Engineer: The target is a DUF2384 domain-containing protein from Methylophaga: MSNPKIQQLQEDESYIKISQKYPHIAKKLIIFWGSEFCEPYLDSLFTETRSGTRRGFPPEDMQALLNIRLLHEELYELERKQDIWTYPH

The starting nanobody, numbered sequentially along its chain, is: QVQLVETGGGSVQAGDSLTLSCAASERISSFLLMGWYRQVPGKEREPVAALHVEDDVTNYADSVEGRFTISRDNAKNTMYLRMSSLKPEDTAVYYCAATRDSGYYGRFEYWGQGTQVTVSS

This is the structural model for those sequences.
Amino acid sequence: MSNPKIQQLQEDESYIKISQKYPHIAKKLIIFWGSEFCEPYLDSLFTETRSGTRRGFPPEDMQALLNIRLLHEELYELERKQDIWTYPH
Amino acid sequence: QVQLVETGGGSVQAGDSLTLSCAASERISSFLLMGWYRQVPGKEREPVAALHVEDDVTNYADSVEGRFTISRDNAKNTMYLRMSSLKPEDTAVYYCAATRDSGYYGRFEYWGQGTQVTVSS
Repeated sequence: MSNPKIQQLQEDESYIKISQKYPHIAKKLIIFWGSEFCEPYLDSLFTETRSGTRRGFPPEDMQALLNIRLLHEELYELERKQDIWTYPH
Repeated sequence: QVQLVETGGGSVQAGDSLTLSCAASERISSFLLMGWYRQVPGKEREPVAALHVEDDVTNYADSVEGRFTISRDNAKNTMYLRMSSLKPEDTAVYYCAATRDSGYYGRFEYWGQGTQVTVSS
């Protein structure tokens, strides 16, 4: 793994907890980490589906997912601030 | 240099289906991530769908989940976006995009020139 932001995620305590219990979630987090597609995925984990189905995580798992979302929001905010200089036309 | 060319856009009525194609000048198996974006004039482009090439793991914007399907055919060197139950709000220019670079946060390196989709009520 050569992406330092992915390595940071993989070393995060909340991510490690999620990866042990929810491997399918962990896989999607790695694949989309830092991209514009990661936030929609994370949002879907905190809310009921668009069809109204309630998604229930134990409180400690929900807190871990929140911590992961906050880590991604911090990363995404830094990337937005730099988009003018690095974003392809 | 990588080129991506979108086809399949057009004008349809609400409730119709439409399939977009994205032909690549290089093998799709060489990409890490591919996806579709859309843009309405005067607004920021927005992500629509993405596909991880190695294992076909996908993700969709909330507004299209359940209605749109991203897929690919390695033999034809083409990625697809099947759009069903189209709504007037889906009207936009659709762009395909791809990247090989794992060192960037999934930002796409290569972009097509876009294809117009217009959905009338």

Analyst: All structures and binding effects here are computed predictions, not measurements.

Engineer: The first candidate combines L33→I in CDR1 with V57→A in CDR2. What happens?

Analyst: It is predicted to bind more weakly, so the starting design remains the parent sequence. There, binder L33 rests on target F32, and binder V57 lies against target K27, K28 and I31. The candidate has no reliable pose. Alanine probably covers less of that helical surface, but either edit could be responsible.

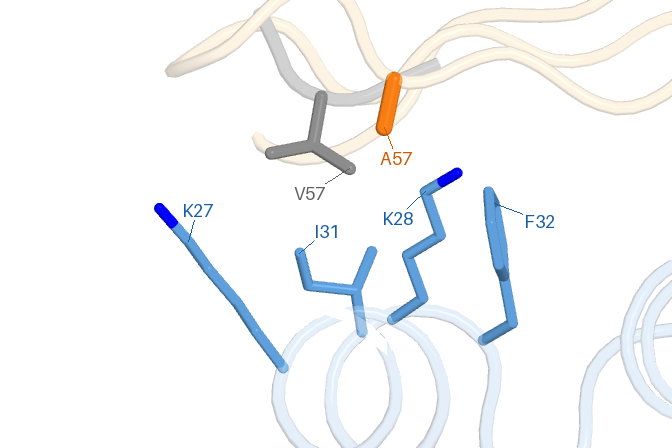
V57→A beside target K27, K28, I31 and F32, with the old side chain gray, the new one orange and target residues blue. Each close-up shows one of several predicted models, with close polar atoms joined by dashes; the text follows the consensus of the predictions, so the two can differ.

Engineer: What about G103→T in CDR3?

Analyst: Predicted binding is essentially unchanged, and the edit is not kept. The glycine only grazes target N3, and threonine finds no lasting partner. Binder Y105 also loses its contact with target E79, at no evident cost.

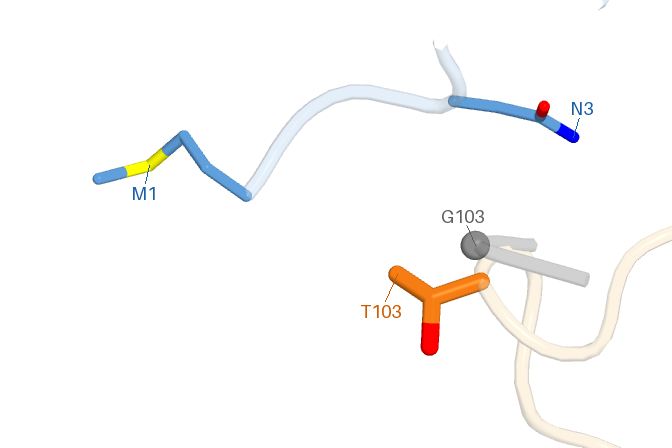
G103→T near target M1 and N3.

Engineer: And D55→Q in CDR2 with Y105→M in CDR3?

Analyst: That pair is predicted to impair binding, and the parent sequence stands. Binder D55 forms a salt bridge with target K27. Binder Y105 lies against target K5, G34, L75 and E79, and its backbone hydrogen-bonds to that of S35. The candidate cannot be placed with confidence. Neutral glutamine cannot form a salt bridge, a plausible cost, though the methionine may matter too.

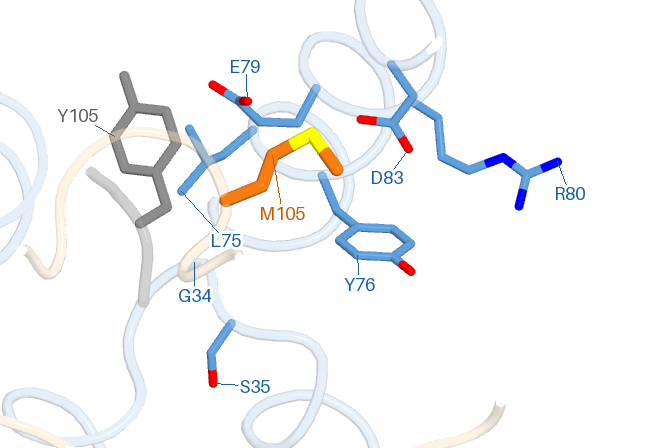
Y105→M, overlaid on the earlier pose, near target G34, S35, L75, Y76, E79 and R80.

Engineer: Suppose CDR1 takes both L32→I and L33→I.

Analyst: The complex is predicted to be about as stable as before, and neither edit is adopted. Binder position 32 makes no consistent contact either way. The pose shifts, binder I33 brushes target I31 where leucine rests on F32, and binder Y105 leaves target E79. So isoleucine at 33 can be tolerated, at least with this neighbor.

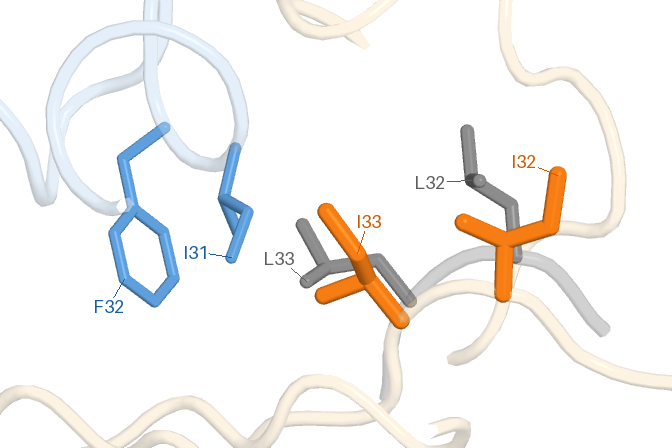
L32→I and L33→I near target I31 and F32.

Engineer: How does A50→L in CDR2 fare?

Analyst: It is predicted to destabilize the complex and is dropped. Binder A50 fits against the rings of target F32 and F37, whereas the leucine version has no dependable pose. Leucine suits aromatic neighbors chemically, so the likely problem is room: a methyl group may already fill the space.

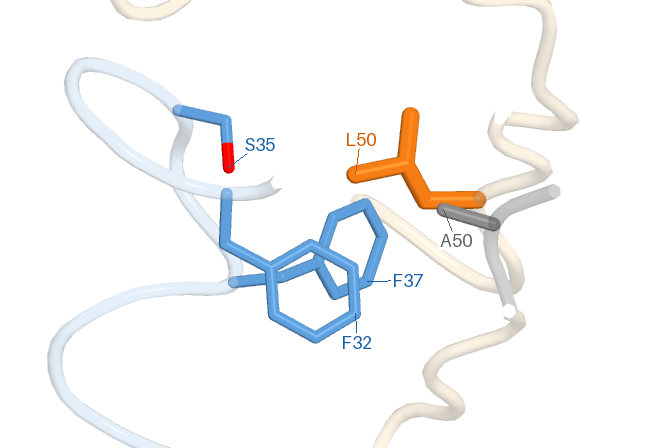
A50→L beside target F32, S35 and F37.

Engineer: What comes of D55→E together with D101→S in CDR3?

Analyst: Weaker binding is predicted, so both are left out. Binder D55 pairs with target K27, while binder D101 has no regular partner. Glutamate keeps the charge but is longer, which might spoil the salt bridge's geometry. With two edits and no trustworthy pose, that is only a guess.

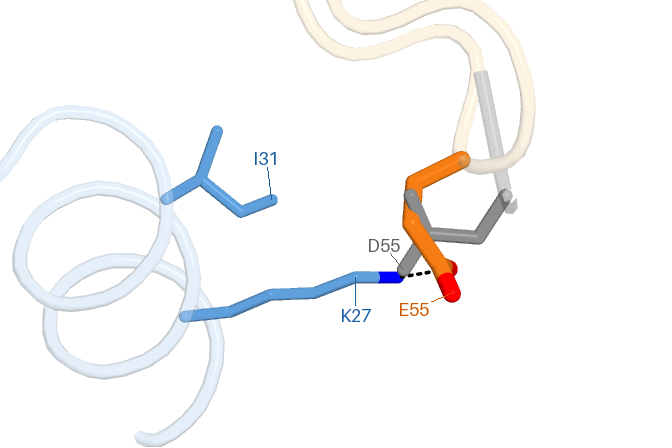
D55→E near target K27 and I31.

Engineer: And D55→Y alone?

Analyst: This candidate is predicted to bind more weakly, leaving the parent sequence as it is. No convincing pose emerges. Tyrosine puts a bulky neutral ring where a small acid meets target K27, so lost charge, added size or both could explain it.

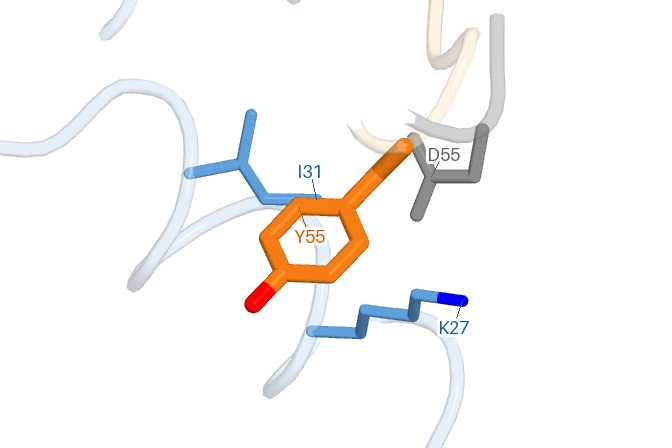
D55→Y near target K27 and I31.

Engineer: Next is T58→D in CDR2 with Y105→N.

Analyst: Predicted binding holds level, and the pair is not carried forward. Binder residue 58 hydrogen-bonds to target K28 through its backbone, which aspartate does just as threonine does. Binder N105 gives up most of the tyrosine's contacts but touches and hydrogen-bonds to target E79. The large ring appears dispensable.

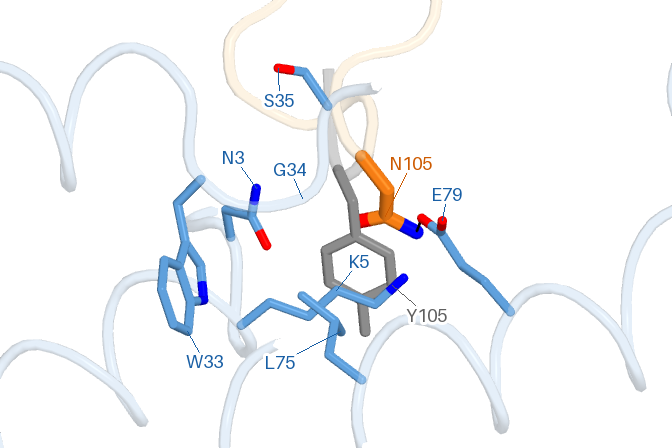
Y105→N among target N3, K5, G34, S35, L75 and E79.

Engineer: What does N59→L in CDR2 do alongside Y105→D?

Analyst: Together they are predicted to improve binding, and this candidate becomes the parent sequence. Binder N59 touches target F32 and hydrogen-bonds to the backbone of F37. Leucine trades that bond for a seat among target K28, F32, F37 and Y41, where aromatic rings and the lysine's hydrocarbon stem suit a nonpolar side chain. Binder D105 merely skims target Y76 and R80, and binder T58 loses its bond to target K28. The leucine looks like the source of the gain, but it is not tested alone.

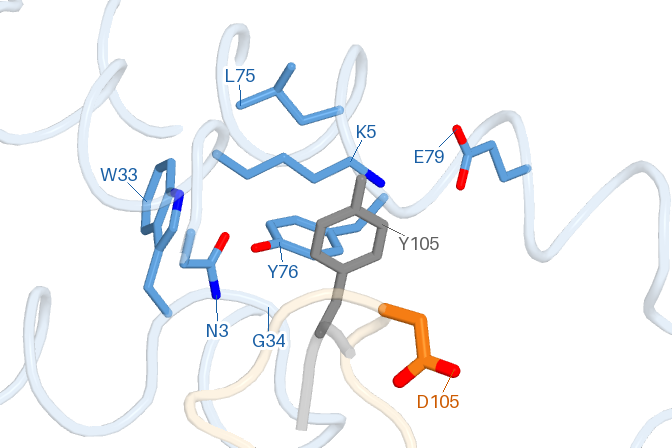
Y105→D near target K5, G34, L75, Y76 and E79.

Engineer: On that background, how about A50→L with S102→H in CDR3?

Analyst: The pair is predicted to destabilize the complex severely and is discarded. In the parent sequence, binder A50 meets target F32 and F37, and binder S102 hydrogen-bonds to target N3. The candidate's placement is too uncertain to read. Leucine at 50 is already unfavorable by itself, and histidine may add to the cost.

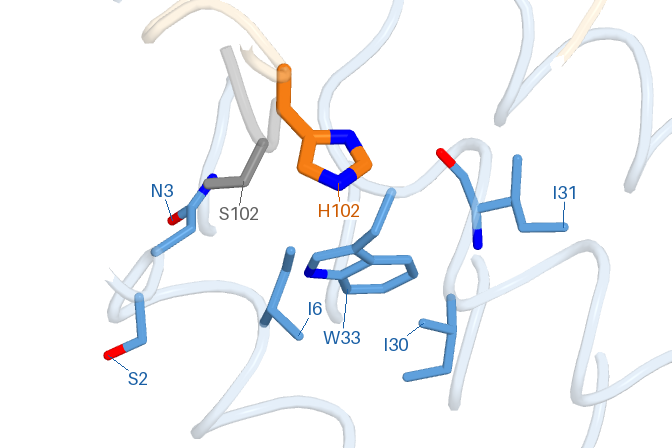
S102→H near target S2, N3, I6, I30, I31 and W33.

Engineer: And A50→I with D105→M?

Analyst: Much weaker binding is predicted, so the parent sequence stays. The pose moves, and binder I50 keeps target F37 but loses F32. Binder L33 also leaves target F32, and framework Y37 stops packing against target E36 and F37.

There are gains. Binder M105 lies against target Y76, E79 and R80 and forms a backbone hydrogen bond with G34, while binder E54 and D55 make salt bridges with target K27 and K28, respectively. These apparently cannot repay the disruption around the phenylalanines, which the bulkier residue 50 may cause.

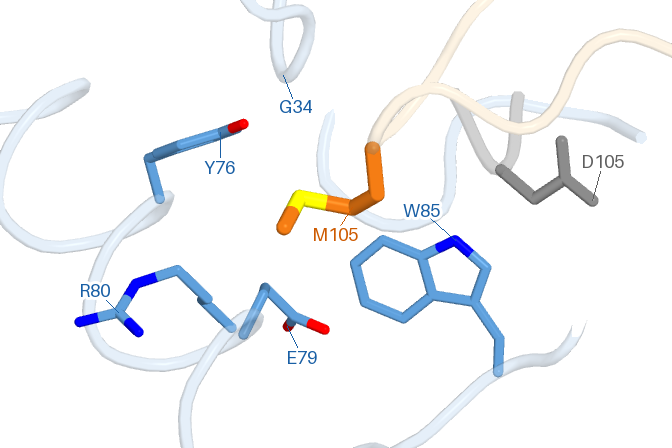
D105→M, with the old binder overlaid on the new pose, near target G34, Y76, E79, R80 and W85.

Engineer: What if valine goes in twice, as A50→V and L59→V?

Analyst: That is predicted to impair binding greatly, and neither edit is retained. Binder A50 and L59 both meet target F32 and F37, with the leucine also reaching K28 and Y41. There is no reliable new pose. Valine may be too large at 50 and too short at 59, though the effects cannot be separated.

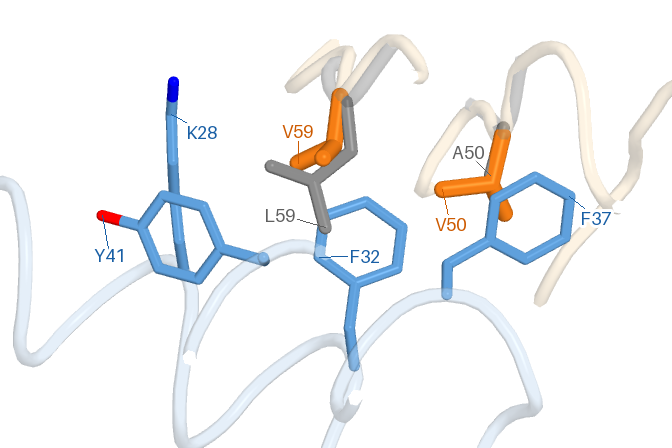
A50→V and L59→V, overlaid on the earlier pose, beside target K28, F32, F37 and Y41.

Engineer: How does CDR3 respond to D101→S with S102→V?

Analyst: The candidate is predicted to bind more tightly and takes over as the parent sequence. Binder residue 101 has no stable contact before or after. Binder V102 exchanges the serine's hydrogen bond to target N3 for packing against the target loop at G34 and S35.

Nearby, binder G106 gains a backbone-to-backbone hydrogen bond with target E36, the backbone of binder G103 bonds to target K5, and binder Y104 moves from target P4 to E79. CDR3 seems to settle more snugly, perhaps helped by valine's compact nonpolar shape, but the credit belongs to the pair.

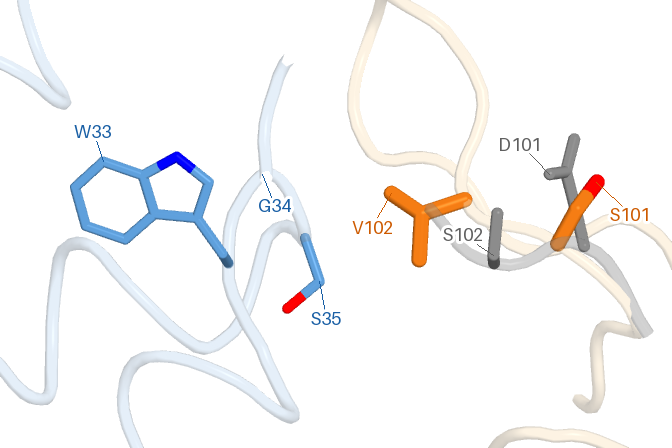
D101→S and S102→V, with the old binder overlaid on the new pose, near target W33, G34 and S35.

Engineer: Now L33→I with D105→V?

Analyst: A large loss of complex stability is predicted, and the pair is set aside. Binder L33 rests on target F32, while binder D105 only brushes target E36 and Y76. The candidate has no credible pose. Both new residues branch close to the backbone and might disturb their loops, but the contacts do not explain so large a drop.

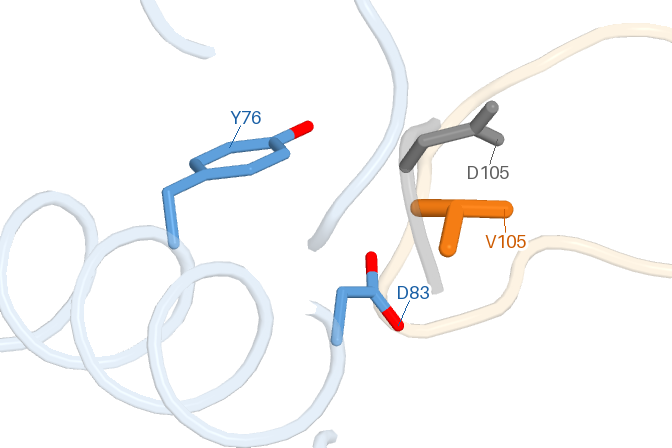
D105→V, overlaid on the earlier pose, near target Y76 and D83.

Engineer: What about V102→I and G106→N, both in CDR3?

Analyst: They are predicted to impair binding, so the parent sequence is unchanged. Binder I102 covers target G34 and S35 as valine does. The pose shifts, and binder N106 replaces the glycine's backbone bond to target E36 with a hydrogen bond to the backbone of G34 and a contact with E79. That exchange may be the cost, although the isoleucine cannot be excluded.

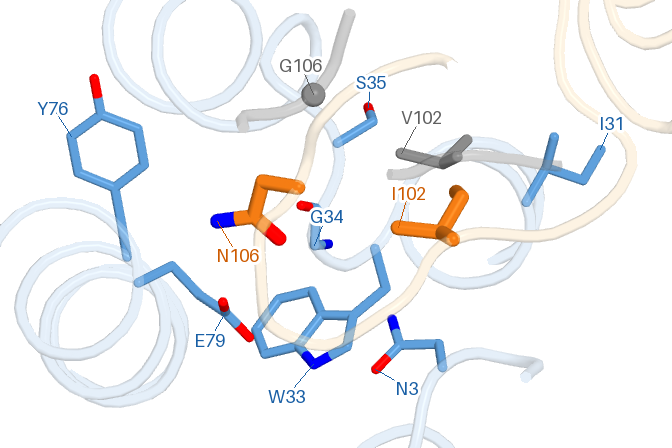
V102→I and G106→N near target N3, G34, S35, Y76 and E79.

Engineer: And G106→A with its CDR3 neighbor R107→N?

Analyst: This one is predicted to bind far more weakly and is not kept. Binder residue 107 hardly meets target E36 in either form. Binder A106 leans on target G34 and S35, but the backbone bond to E36 disappears. Binder P47, G103 and Y104 also lose their contacts with target E36, K5 and E79, respectively, while the backbone of binder V102 gains a bond to target N3. Both replacements of G106 lose the same bond, suggesting that glycine allows a close approach or a turn that other residues hinder.

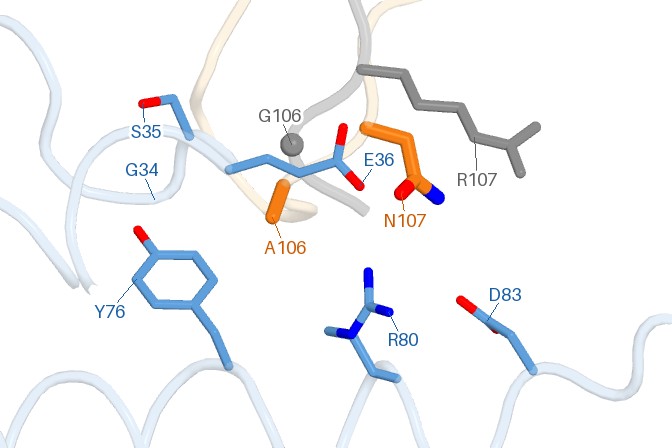
G106→A and R107→N near target G34, S35, E36, Y76, R80 and D83.

Engineer: What does D55→Q do by itself?

Analyst: It is predicted to destabilize the complex, so aspartate stays. Binder Q55 rests against target I31, and the salt bridge with K27 is gone. This single edit suggests that modest packing is a poor substitute for the charge pair.

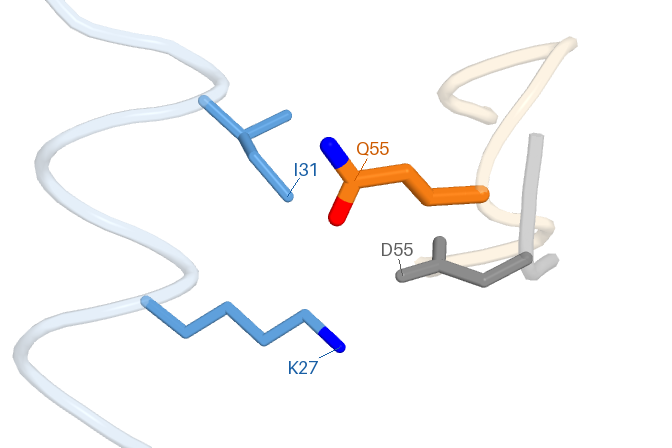
D55→Q beside target K27 and I31.

Engineer: And D55→Y on the current parent sequence?

Analyst: Binding is predicted to be much weaker, and the edit is rejected. Binder Y55 likewise trades the salt bridge with target K27 for contact with I31. It fares worse than glutamine, possibly because the rigid ring is harder to accommodate.

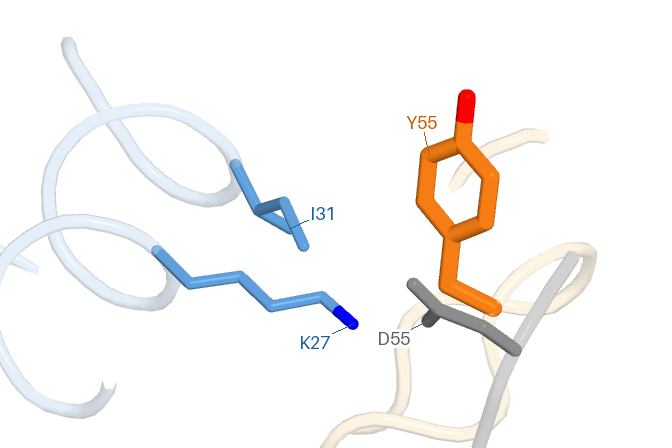
D55→Y beside target K27 and I31.

Engineer: What happens with Y104→E in CDR3?

Analyst: It is predicted to stabilize the complex, giving a new parent sequence. Binder Y104 lies against target E79, whereas glutamate forms a salt bridge with target K5 and hydrogen-bonds through its backbone to R80. It does sit near the like charge of E79, and binder G103 loses its bond to K5. The new polar contacts presumably outweigh those costs.

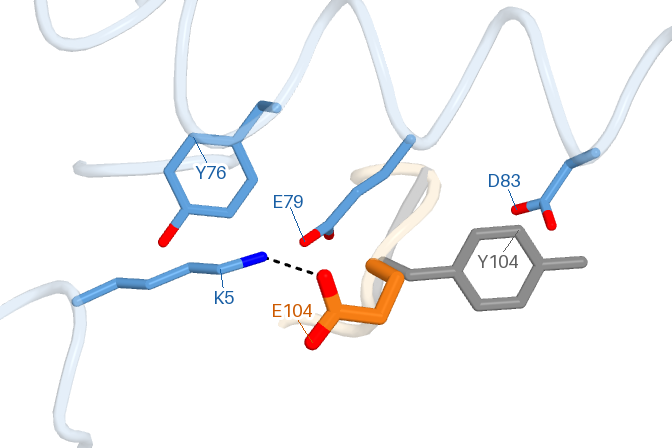
Y104→E near target K5, Y76, E79 and D83.

Engineer: Which design is best overall?

Analyst: That last candidate, which carries N59→L, D101→S, S102→V, Y104→E and Y105→D. It is predicted to bind far more tightly than the start, with moderate confidence in the modelled interface.

Its sequence is: QVQLVETGGGSVQAGDSLTLSCAASERISSFLLMGWYRQVPGKEREPVAALHVEDDVTLYADSVEGRFTISRDNAKNTMYLRMSSLKPEDTAVYYCAATRSVGEDGRFEYWGQGTQVTVSS

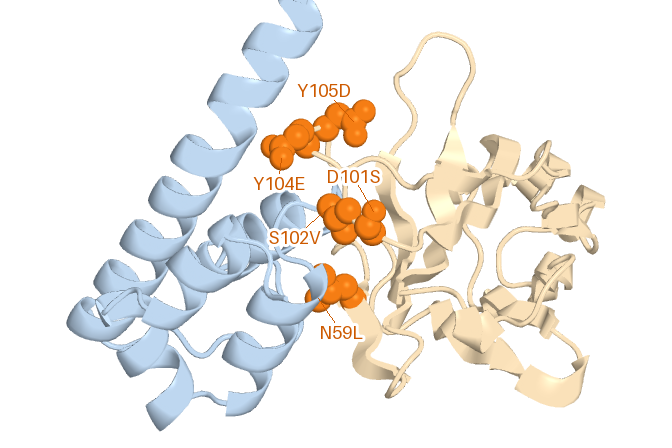
The final complex, with the target pale blue, the binder pale orange and side chains that differ from the start as orange spheres.

Engineer: What does this target want from a binder?

Analyst: The predictions favor a closely fitted nonpolar surface over target F32 and F37. Binder L33, Y37, P47, A50, L59 and F108 supply it, with small alanine at 50 and leucine at 59 reaching toward target K28 and Y41. Binder H52 and V57 cover target I31, and binder Y37 hydrogen-bonds to target E36.

Around that patch, they favor acids facing lysines: binder D55 with target K27, and binder E104 with target K5. Along the target's G34 to E36 loop, they favor compact valine at binder position 102 and glycine at 106, whose backbone bonds to target E36. Binder position 105 accepts a small polar residue.

The predictions argue against enlarging binder A50 or replacing D55. They also caution against shortening V57 or L59 and adding a side chain at G106, although that evidence comes only from paired edits.